Designing a minibinder for an ESAT-6-like protein

A tryptophan in a loop between helices marks one end of the binding site on our target, an ESAT-6-like protein from Chloroflexota. The rest of the site is a long helical surface where methionines, leucines and aromatic rings lie among polar side chains.

Target sequence: MTTLHMEVETARNTQNTMNNTSQQLTSMVQGMTSSVNGLQPAWMGNSATEFFGVYDQWRGQMTQLLDQLNQMNQKLSTEINEWEQMASKLA

Our binder has 92 residues and lays two helices along that surface.

Starting binder: MDRDRFRERMFEDAFEIMQKAERTARELERIFRKRVEDDDDDDDDDSKKKERRELVRFLEVNEKVADEGKDIFDDLSDAFIELLEALELRDL

The predicted pose of the binder on its target:
Amino acid sequence: MTTLHMEVETARNTQNTMNNTSQQLTSMVQGMTSSVNGLQPAWMGNSATEFFGVYDQWRGQMTQLLDQLNQMNQKLSTEINEWEQMASKLA
Amino acid sequence: MDRDRFRERMFEDAFEIMQKAERTARELERIFRKRVEDDDDDDDDDSKKKERRELVRFLEVNEKVADEGKDIFDDLSDAFIELLEALELRDL
């Protein structure tokens, strides 16, 4: 009983962290995108092509992370519901 | 599919993505530093002042991404590790 309550509390804390960090990561991607768009008119040539390619890669990885966090949050909600249903049956 | 094994894979995927994103952010810094070094040979004129202002603005954003990104990934990693440890105790 006590261990199950601590697992649920820890899972909810992880969800809160994932939600907070998802908001921070979204803002970071938006700010970086705005700054990169400001660079494009001023920066041309081979080094600019390399930079914008790596920037697109970074943006894709950040988007993949945000999607992964969303999937993890959904799965944690399912796990919490199962744990709470199990505790209800033991009561 | 084993539910405990599935949960571990989910966290491992997140750790891998965070590591990739951190490495890619470091590559951006490398490319940007090279750009700044290459920009050292030009005369000062009005178009160069505008370009320099945008470079300084990007420097500020890039530094913020590197510092805040690391902190965000550390927070996520700490939370994930704490949850994985709690799940292991439950499964004992």
């Amino acid at each position: 009983m006590t261990t199950l309550h601590m697992e649920v509390e820890t899972a909810r804390n992880t969800q809160n962290t994932m939600n907070n960090t998802s908001q921070q990561l979204t803002s970071m991607v938006q700010g970086m995108t705005s700054s990169v768009n400001g660079l494009q008119p001023a920066w041309m040539g081979n080094s600019a092509t390399e930079f914008f390619g790596v920037y697109d890669q970074w943006r894709g990885q950040m988007t993949q992370l945000l999607d992964q966090l969303n999937q993890m949050n959904q799965k944690l909600s399912t796990e919490i519901n199962e744990w709470e249903q199990m505790a209800s049956k033991l009561a | 599919m084993d539910r405990d094994r599935f949960r571990e894979r989910m966290f491992e995927d997140a750790f891998e993505i965070m590591q990739k994103a951190e490495r890619t952010a470091r590559e951006l810094e490398r490319i940007f530093r090279k750009r700044v070094e290459d920009d050292d040979d030009d005369d000062d004129d009005d178009s160069k002042k505008k370009e320099r202002r945008e470079l300084v603005r990007f420097l500020e954003v890039n530094e913020k991404v590197a510092d805040e990104g690391k902190d965000i990934f550390d927070d996520l990693s700490d939370a994930f590790i704490e949850l994985l440890e709690a799940l292991e105790l439950r499964d004992l």

All structures and outcomes here are computed from models of the interface, and none is measured. Mutations always belong to the binder, and each variant is compared with its parent, the best design so far.

1. By your best estimate, does D13A+E68M+E82R strengthen, weaken or preserve binding? It weakens it greatly, by this prediction. On the second helix, the new methionine settles against target M28, which the glutamate only grazed, while positions 13 and 82 stay peripheral. However, binder F73 loses target L65, and binder L76 loses target M18 and T21. Those central losses may outweigh the gain.

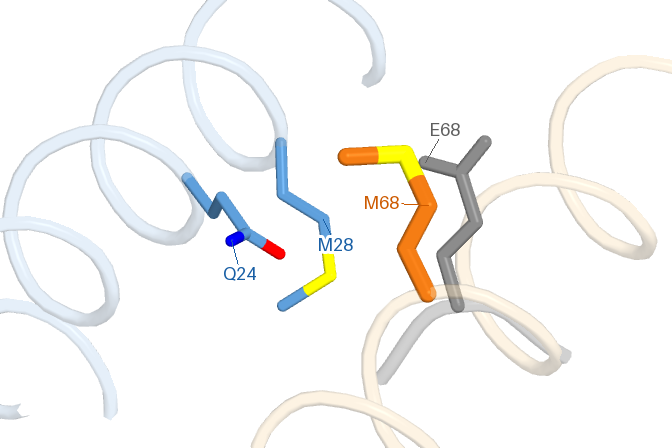
E68M beside target Q24 and M28, with the old side chain gray, the new one orange and target residues blue. Each close-up shows one of several predicted models, with close polar atoms joined by dashes; a bond that most other predictions lack is treated as absent in the text.

2. Is M10L+L28V+I31R an upgrade over the parent? No, it is a large predicted downgrade, with no reliable placement of the binder. In the parent's first helix, M10 lies against target M72 and K75, while L28 and I31 share target F51 and V54. Shortening one side chain and charging its neighbour could spoil that greasy patch.

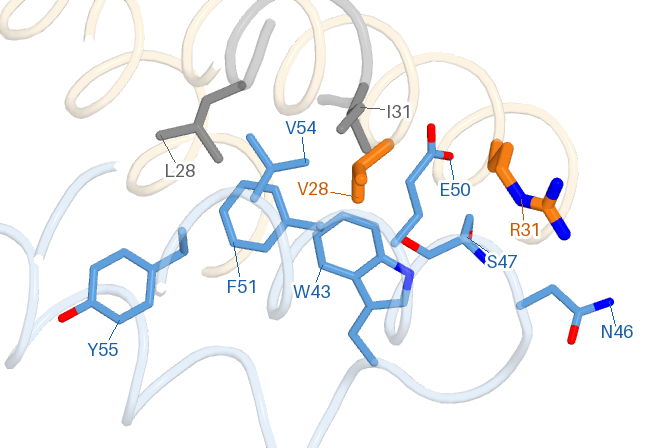
L28V+I31R laid onto the parent's pose, near target E50, F51, V54 and Y55.

3. What does T24W+R35W+L76Q mean for binding? Sharply reduced binding is predicted, and the pose is uncertain. The variant replaces a threonine that hydrogen-bonds to target Q61, an arginine beside target W43, and a leucine nestled among target M18, T21 and L69. Burying a polar amide there is plausibly costly, though either tryptophan could also contribute.

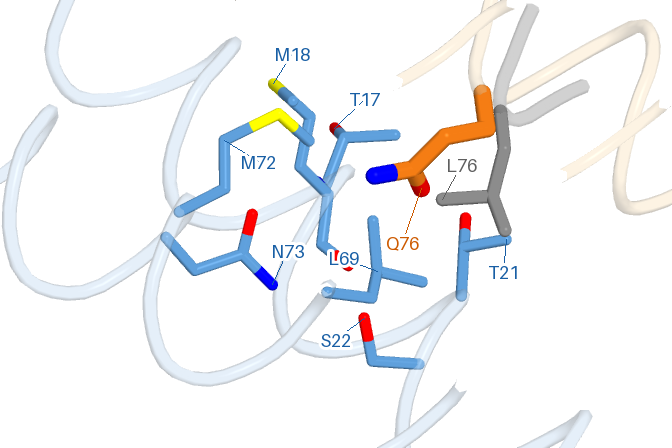
L76Q among target M18, T21 and L69.

4. If you tried L28Q+R57T+A86G, what would you anticipate? The model anticipates a steep decline and finds no dependable pose. Binder R57 and A86 hardly reach the target, whereas L28 meets target F51, V54, Y55 and W58. Glutamine seems a poor partner for those rings, and glycine may also destabilise the second helix.

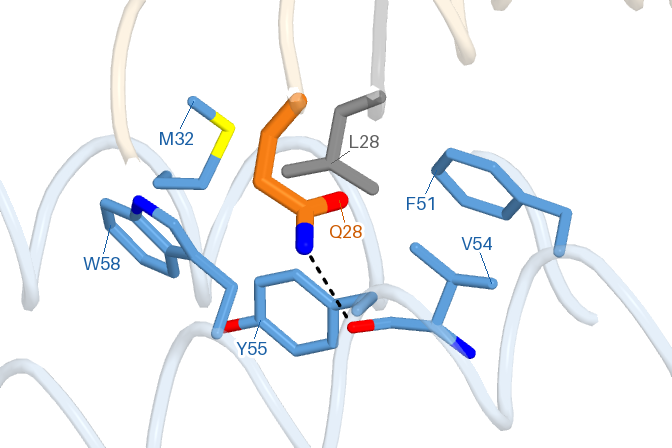
L28Q facing target F51, V54, Y55 and W58.

5. In the model, does R30H+R35I+I72Y tighten or loosen the complex? It loosens it severely, leaving the arrangement unresolved. In the parent, R30 skims target E50, R35 rests against target W43, and I72 fits beside target T21, Q24 and L25. Tyrosine may be too bulky there, but its effect cannot be separated from the loss of the arginines.

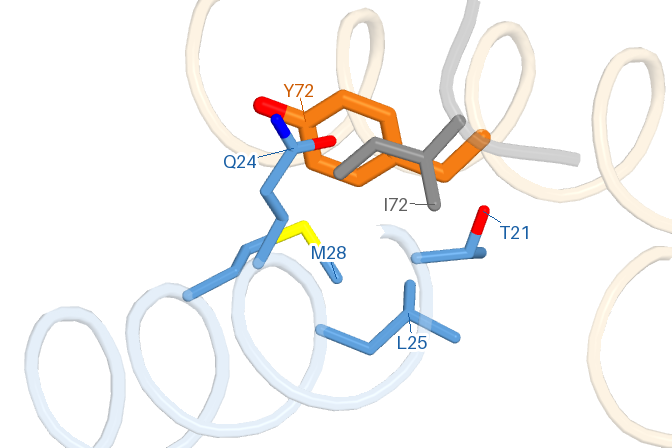
I72Y beside target T21, Q24, L25 and M28.

6. Would you estimate that F11L+I17V+I31L strengthens, weakens or preserves binding? It weakens it, by this estimate. Binder L31 keeps the isoleucine's partners, but L11 scarcely reaches target M72, and V17 trades target Q68 for Q61. Binder A14 also loses M72, and the backbone hydrogen bond from binder M10 to Q68 disappears. The smaller side chains apparently cover this stretch less well.

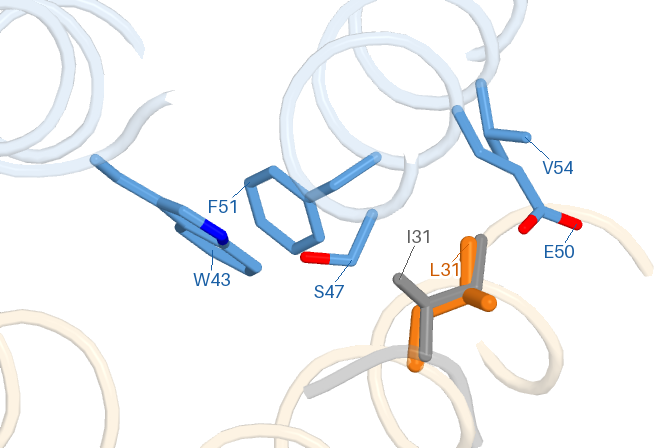
I31L against target E50, F51 and V54.

7. Does R35W+V65W+A79D improve on the parent? No, it is a predicted downgrade. Binder W35 gains a hydrogen bond to the backbone of target W43, but W65 exchanges target M32 and W58 for L25 and M62. Binder D79 gives up the alanine's backbone hydrogen bond to target T14 and its contact with T17. Nearby contacts also fade, suggesting that the large ring at 65 displaces the second helix.

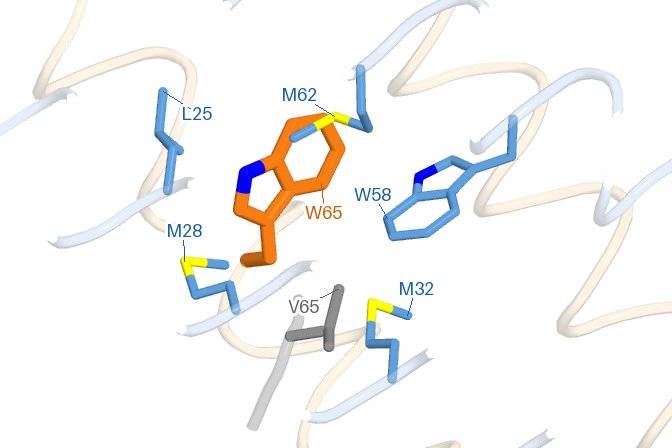
V65W among target L25, M28, M32, W58 and M62.

8. What is the consequence of F58A+G69S+I72V? Binding is predicted to be enhanced. The phenylalanine spanned target M32, S35, V36, L39 and F51, and alanine keeps only L39. Binder V72 trades target L25 for M28, which S69 merely brushes. Meanwhile, binder F32 and R35 reach target M44, and R35 hydrogen-bonds to the backbone of W43. Less bulk may let the helices settle better, though no single mutation can claim the credit. This variant becomes the parent.

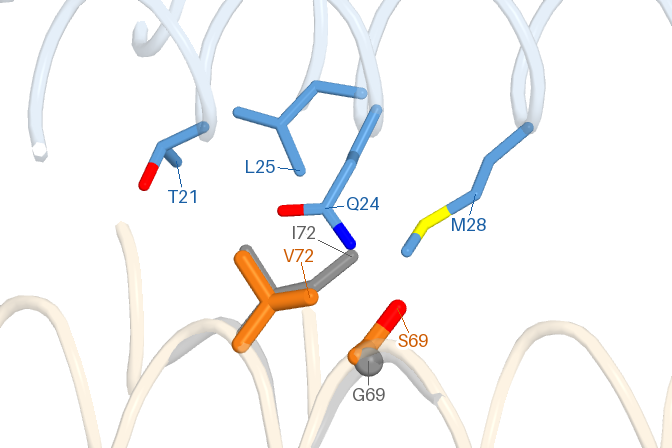
I72V+G69S near target T21, Q24, L25 and M28.

9. What would you expect from L28M+I31M+N62A? Essentially no change is predicted, so the parent stays. Methionine at 28 still meets target F51, V54 and Y55, suggesting that another long nonpolar chain can serve. Binder M31 keeps only target E50, and A62 lets go of target M32. New contacts from binder A21 and F32 may compensate.

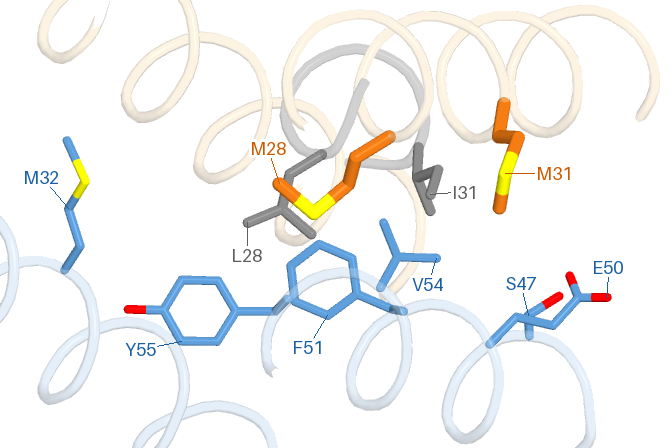
L28M+I31M beside target E50, F51, V54 and Y55.

10. Does A25L+E68K+R90M tighten or loosen the modelled complex? Neither; it is about unchanged. Binder L25 leans against target W58 and K68 hydrogen-bonds to target Q24, both making more contact than before. Near the binder's end, M90 stays beside target E7 but gives up the arginine's salt bridge. The gains and losses may cancel, and nothing is carried forward.

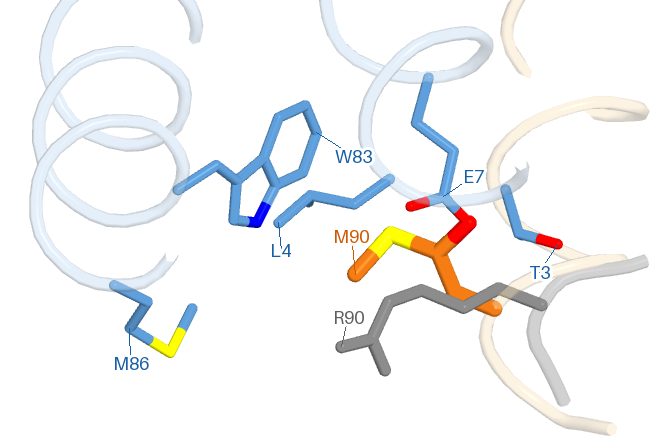
R90M near target L4, E7 and W83.

11. Does M18I+A79N+L87H strengthen, weaken or preserve binding? It weakens it drastically, by this estimate, and yields no trustworthy pose. In the parent, M18 touches target L65, A79 sits by target T14 and T17, and L87 touches target W83. Two nonpolar contacts are altered, and asparagine favours helices less than alanine does, so several causes are possible.

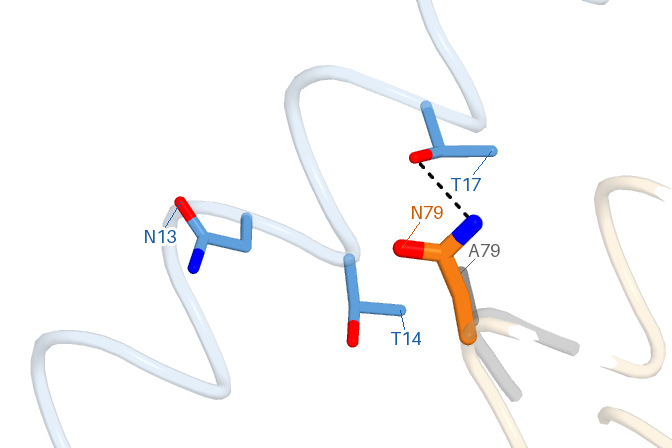
A79N beside target N13, T14 and T17.

12. Is R30F+R35Y+L83M an upgrade? No, the model makes it a major downgrade. Binder F30 abandons a salt bridge with target E50. Binder Y35 hydrogen-bonds to E50 but loses the arginine's bond to the target W43 backbone, while M83 loses target T10. The arginines' polar interactions may matter, although contacts also vanish farther along the first helix.

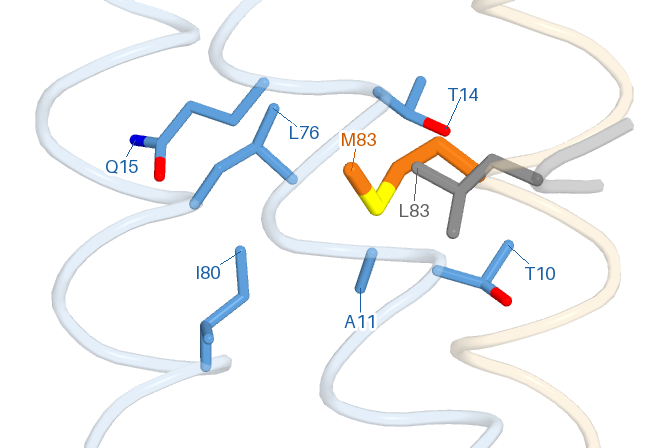
L83M among target T10, A11, T14 and L76.

13. How does E54M+N62Y+A79K affect binding? The prediction is greatly reduced binding. Position 54 moves from target W43 to L39, and binder Y62 adds target F51 to its contact with M32. Binder K79 touches target T14 without the former hydrogen bond, and binder R35 loses its hold on the target's loop. The added nonpolar contact apparently cannot make up for these losses.

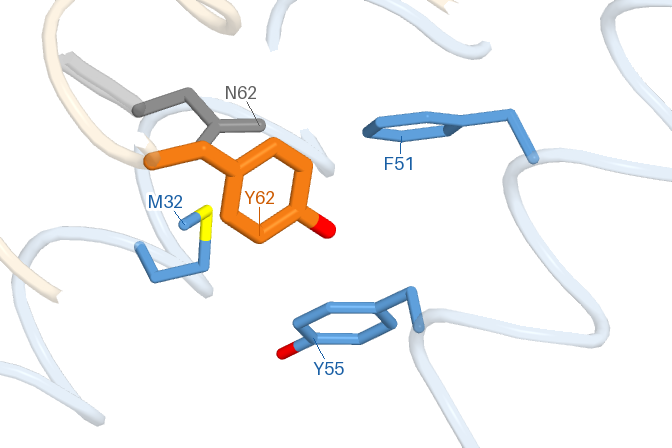
N62Y beside target M32, F51 and Y55.

14. What would you anticipate from K20V+L76Q+A79N? A steep decline is predicted, with no credible pose. Binder K20 only skims target Q61, but L76 occupies the nonpolar patch at target M18 and L69, a helical turn from A79. Both L76Q and A79N have appeared in earlier poor variants, which casts suspicion on them without isolating either.

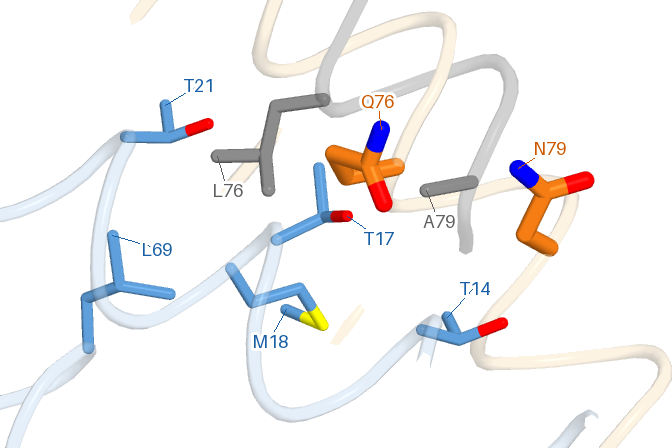
L76Q+A79N facing target T14, T17, M18, T21 and L69.

15. In the model, does M1G+K20R+R90L tighten or loosen the complex? Neither, so the parent is kept. Position 1 makes no lasting contact before or after, and position 20 remains marginal. Binder L90 replaces the salt bridge to target E7 with nonpolar contact against target L4, E7 and W83, which seems an even exchange.

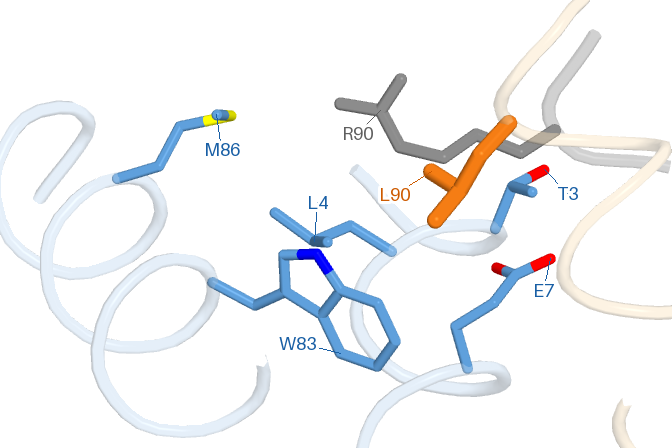
R90L near target L4, E7 and W83.

16. What is your estimate for A21Q+L28E+L83K: stronger, weaker or preserved binding? Much weaker, by this estimate, and the binder's position is in doubt. Binder L28 faced the target's aromatic cluster, and L83 lay among target T10, A11, T14 and L76. Burying a charge in either place is probably expensive, and glutamine may crowd the space that A21 leaves by target W58.

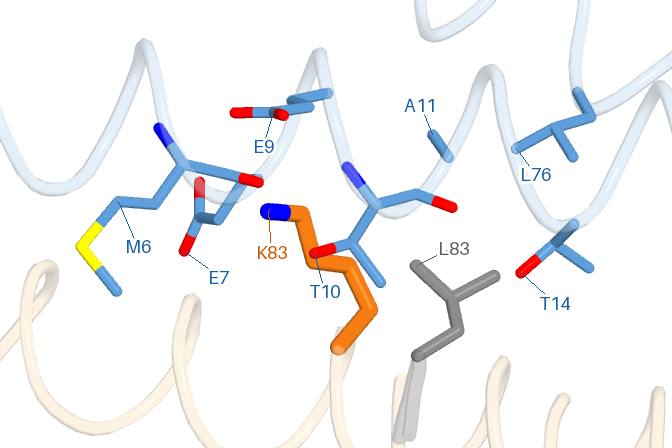
L83K laid onto the parent's pose, near target T10, A11, T14 and L76.

17. Is M1G+D2K+T24I an upgrade over the parent? No, it is a predicted sideways move and is not kept. The first two positions stay clear of the target. Binder I24 loses the threonine's hydrogen bond to target Q61, but keeps target Q57 and W58 and adds V54. That bond therefore looks replaceable by nonpolar contact.

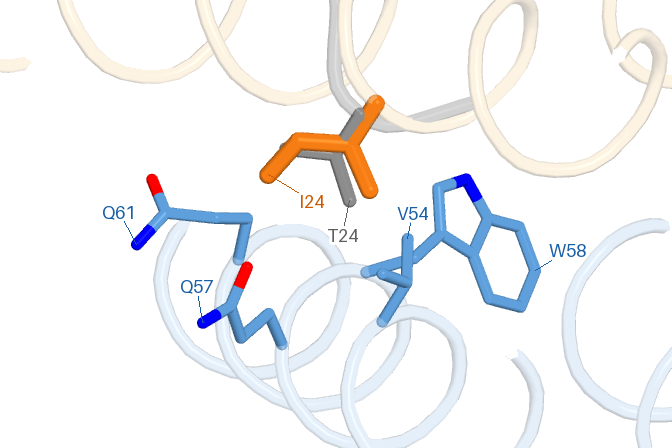
T24I beside target V54, Q57, W58 and Q61.

18. What does F32L+E51L+A79Q do to binding? It enhances it, in the model. Binder L32 keeps target F51 and trades L39 and M44 for W43, while L51 covers target A42 as well as W43. Binder Q79 reaches target N13, T14 and T17, hydrogen-bonding to T14. Binder R35 loses its bond to the loop, but L28 regains target W58. Leucines plausibly suit the tryptophan, and a long neutral amide the polar patch, though their shares are unknown. All three mutations are carried forward.

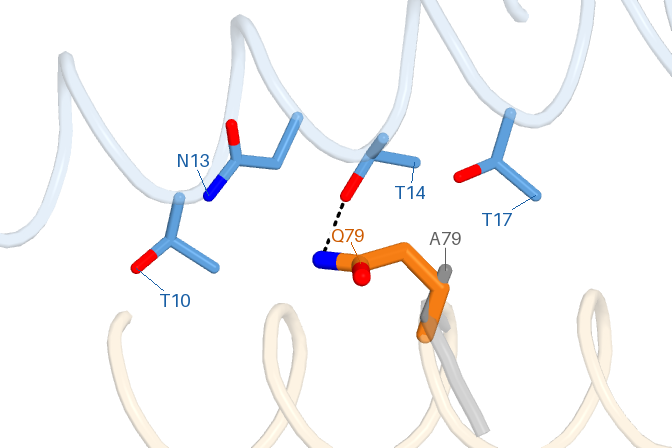
A79Q beside target N13, T14 and T17.

19. If you tried D38K+E54A+R90M, what would you expect? Essentially no change is predicted, and the parent stands. Position 38 stays away from the target, and position 54 only grazes target L39. Binder M90 exchanges the salt bridge for contact with target L4 and a backbone hydrogen bond to E7, again suggesting that the charge is optional.

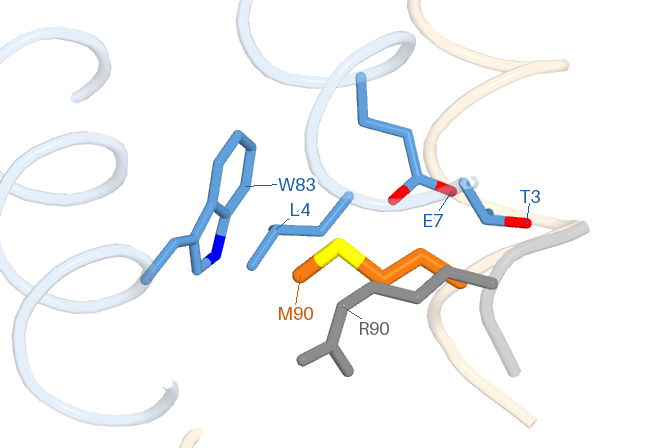
R90M beside target L4 and E7.

The best design overall is variant 18, which carries F58A+G69S+I72V and F32L+E51L+A79Q. It is predicted to bind better than the start, with a confidently modelled interface.

Final binder: MDRDRFRERMFEDAFEIMQKAERTARELERILRKRVEDDDDDDDDDSKKKLRRELVRALEVNEKVADESKDVFDDLSDQFIELLEALELRDL

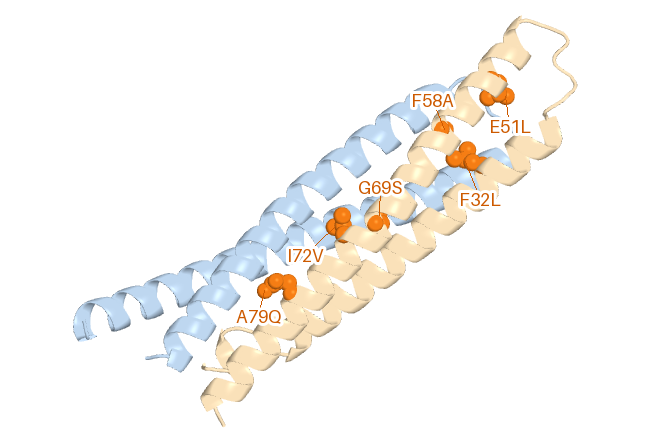
The final complex, with the target pale blue, the binder pale orange and side chains that differ from the start as orange spheres.

So what does this target want? Since mutations always come in groups here, the lessons for single positions are inferences. The predictions favor a nonpolar core: binder L28 and I31 against target F51 and V54, L76 and F80 around target M18, and L83 by target A11 and L76. Methionine is tolerated at 28 and 31. They also favor keeping binder M10, F11 and I17 along the target stretch from Q64 to K75, and small side chains at 58, 65 and 72.

At the target's W43 loop, the models prefer leucines at binder positions 32 and 51, with arginine retained at 35. At 79 they favor glutamine facing target T14, whereas aspartate, asparagine and lysine appear only in poorer variants. Positions 1, 2, 38 and 90 look permissive. The predictions argue against polar or charged side chains at 28, 76 and 83, and against large rings at 62, 65 and 72, even where a ring offers a new contact.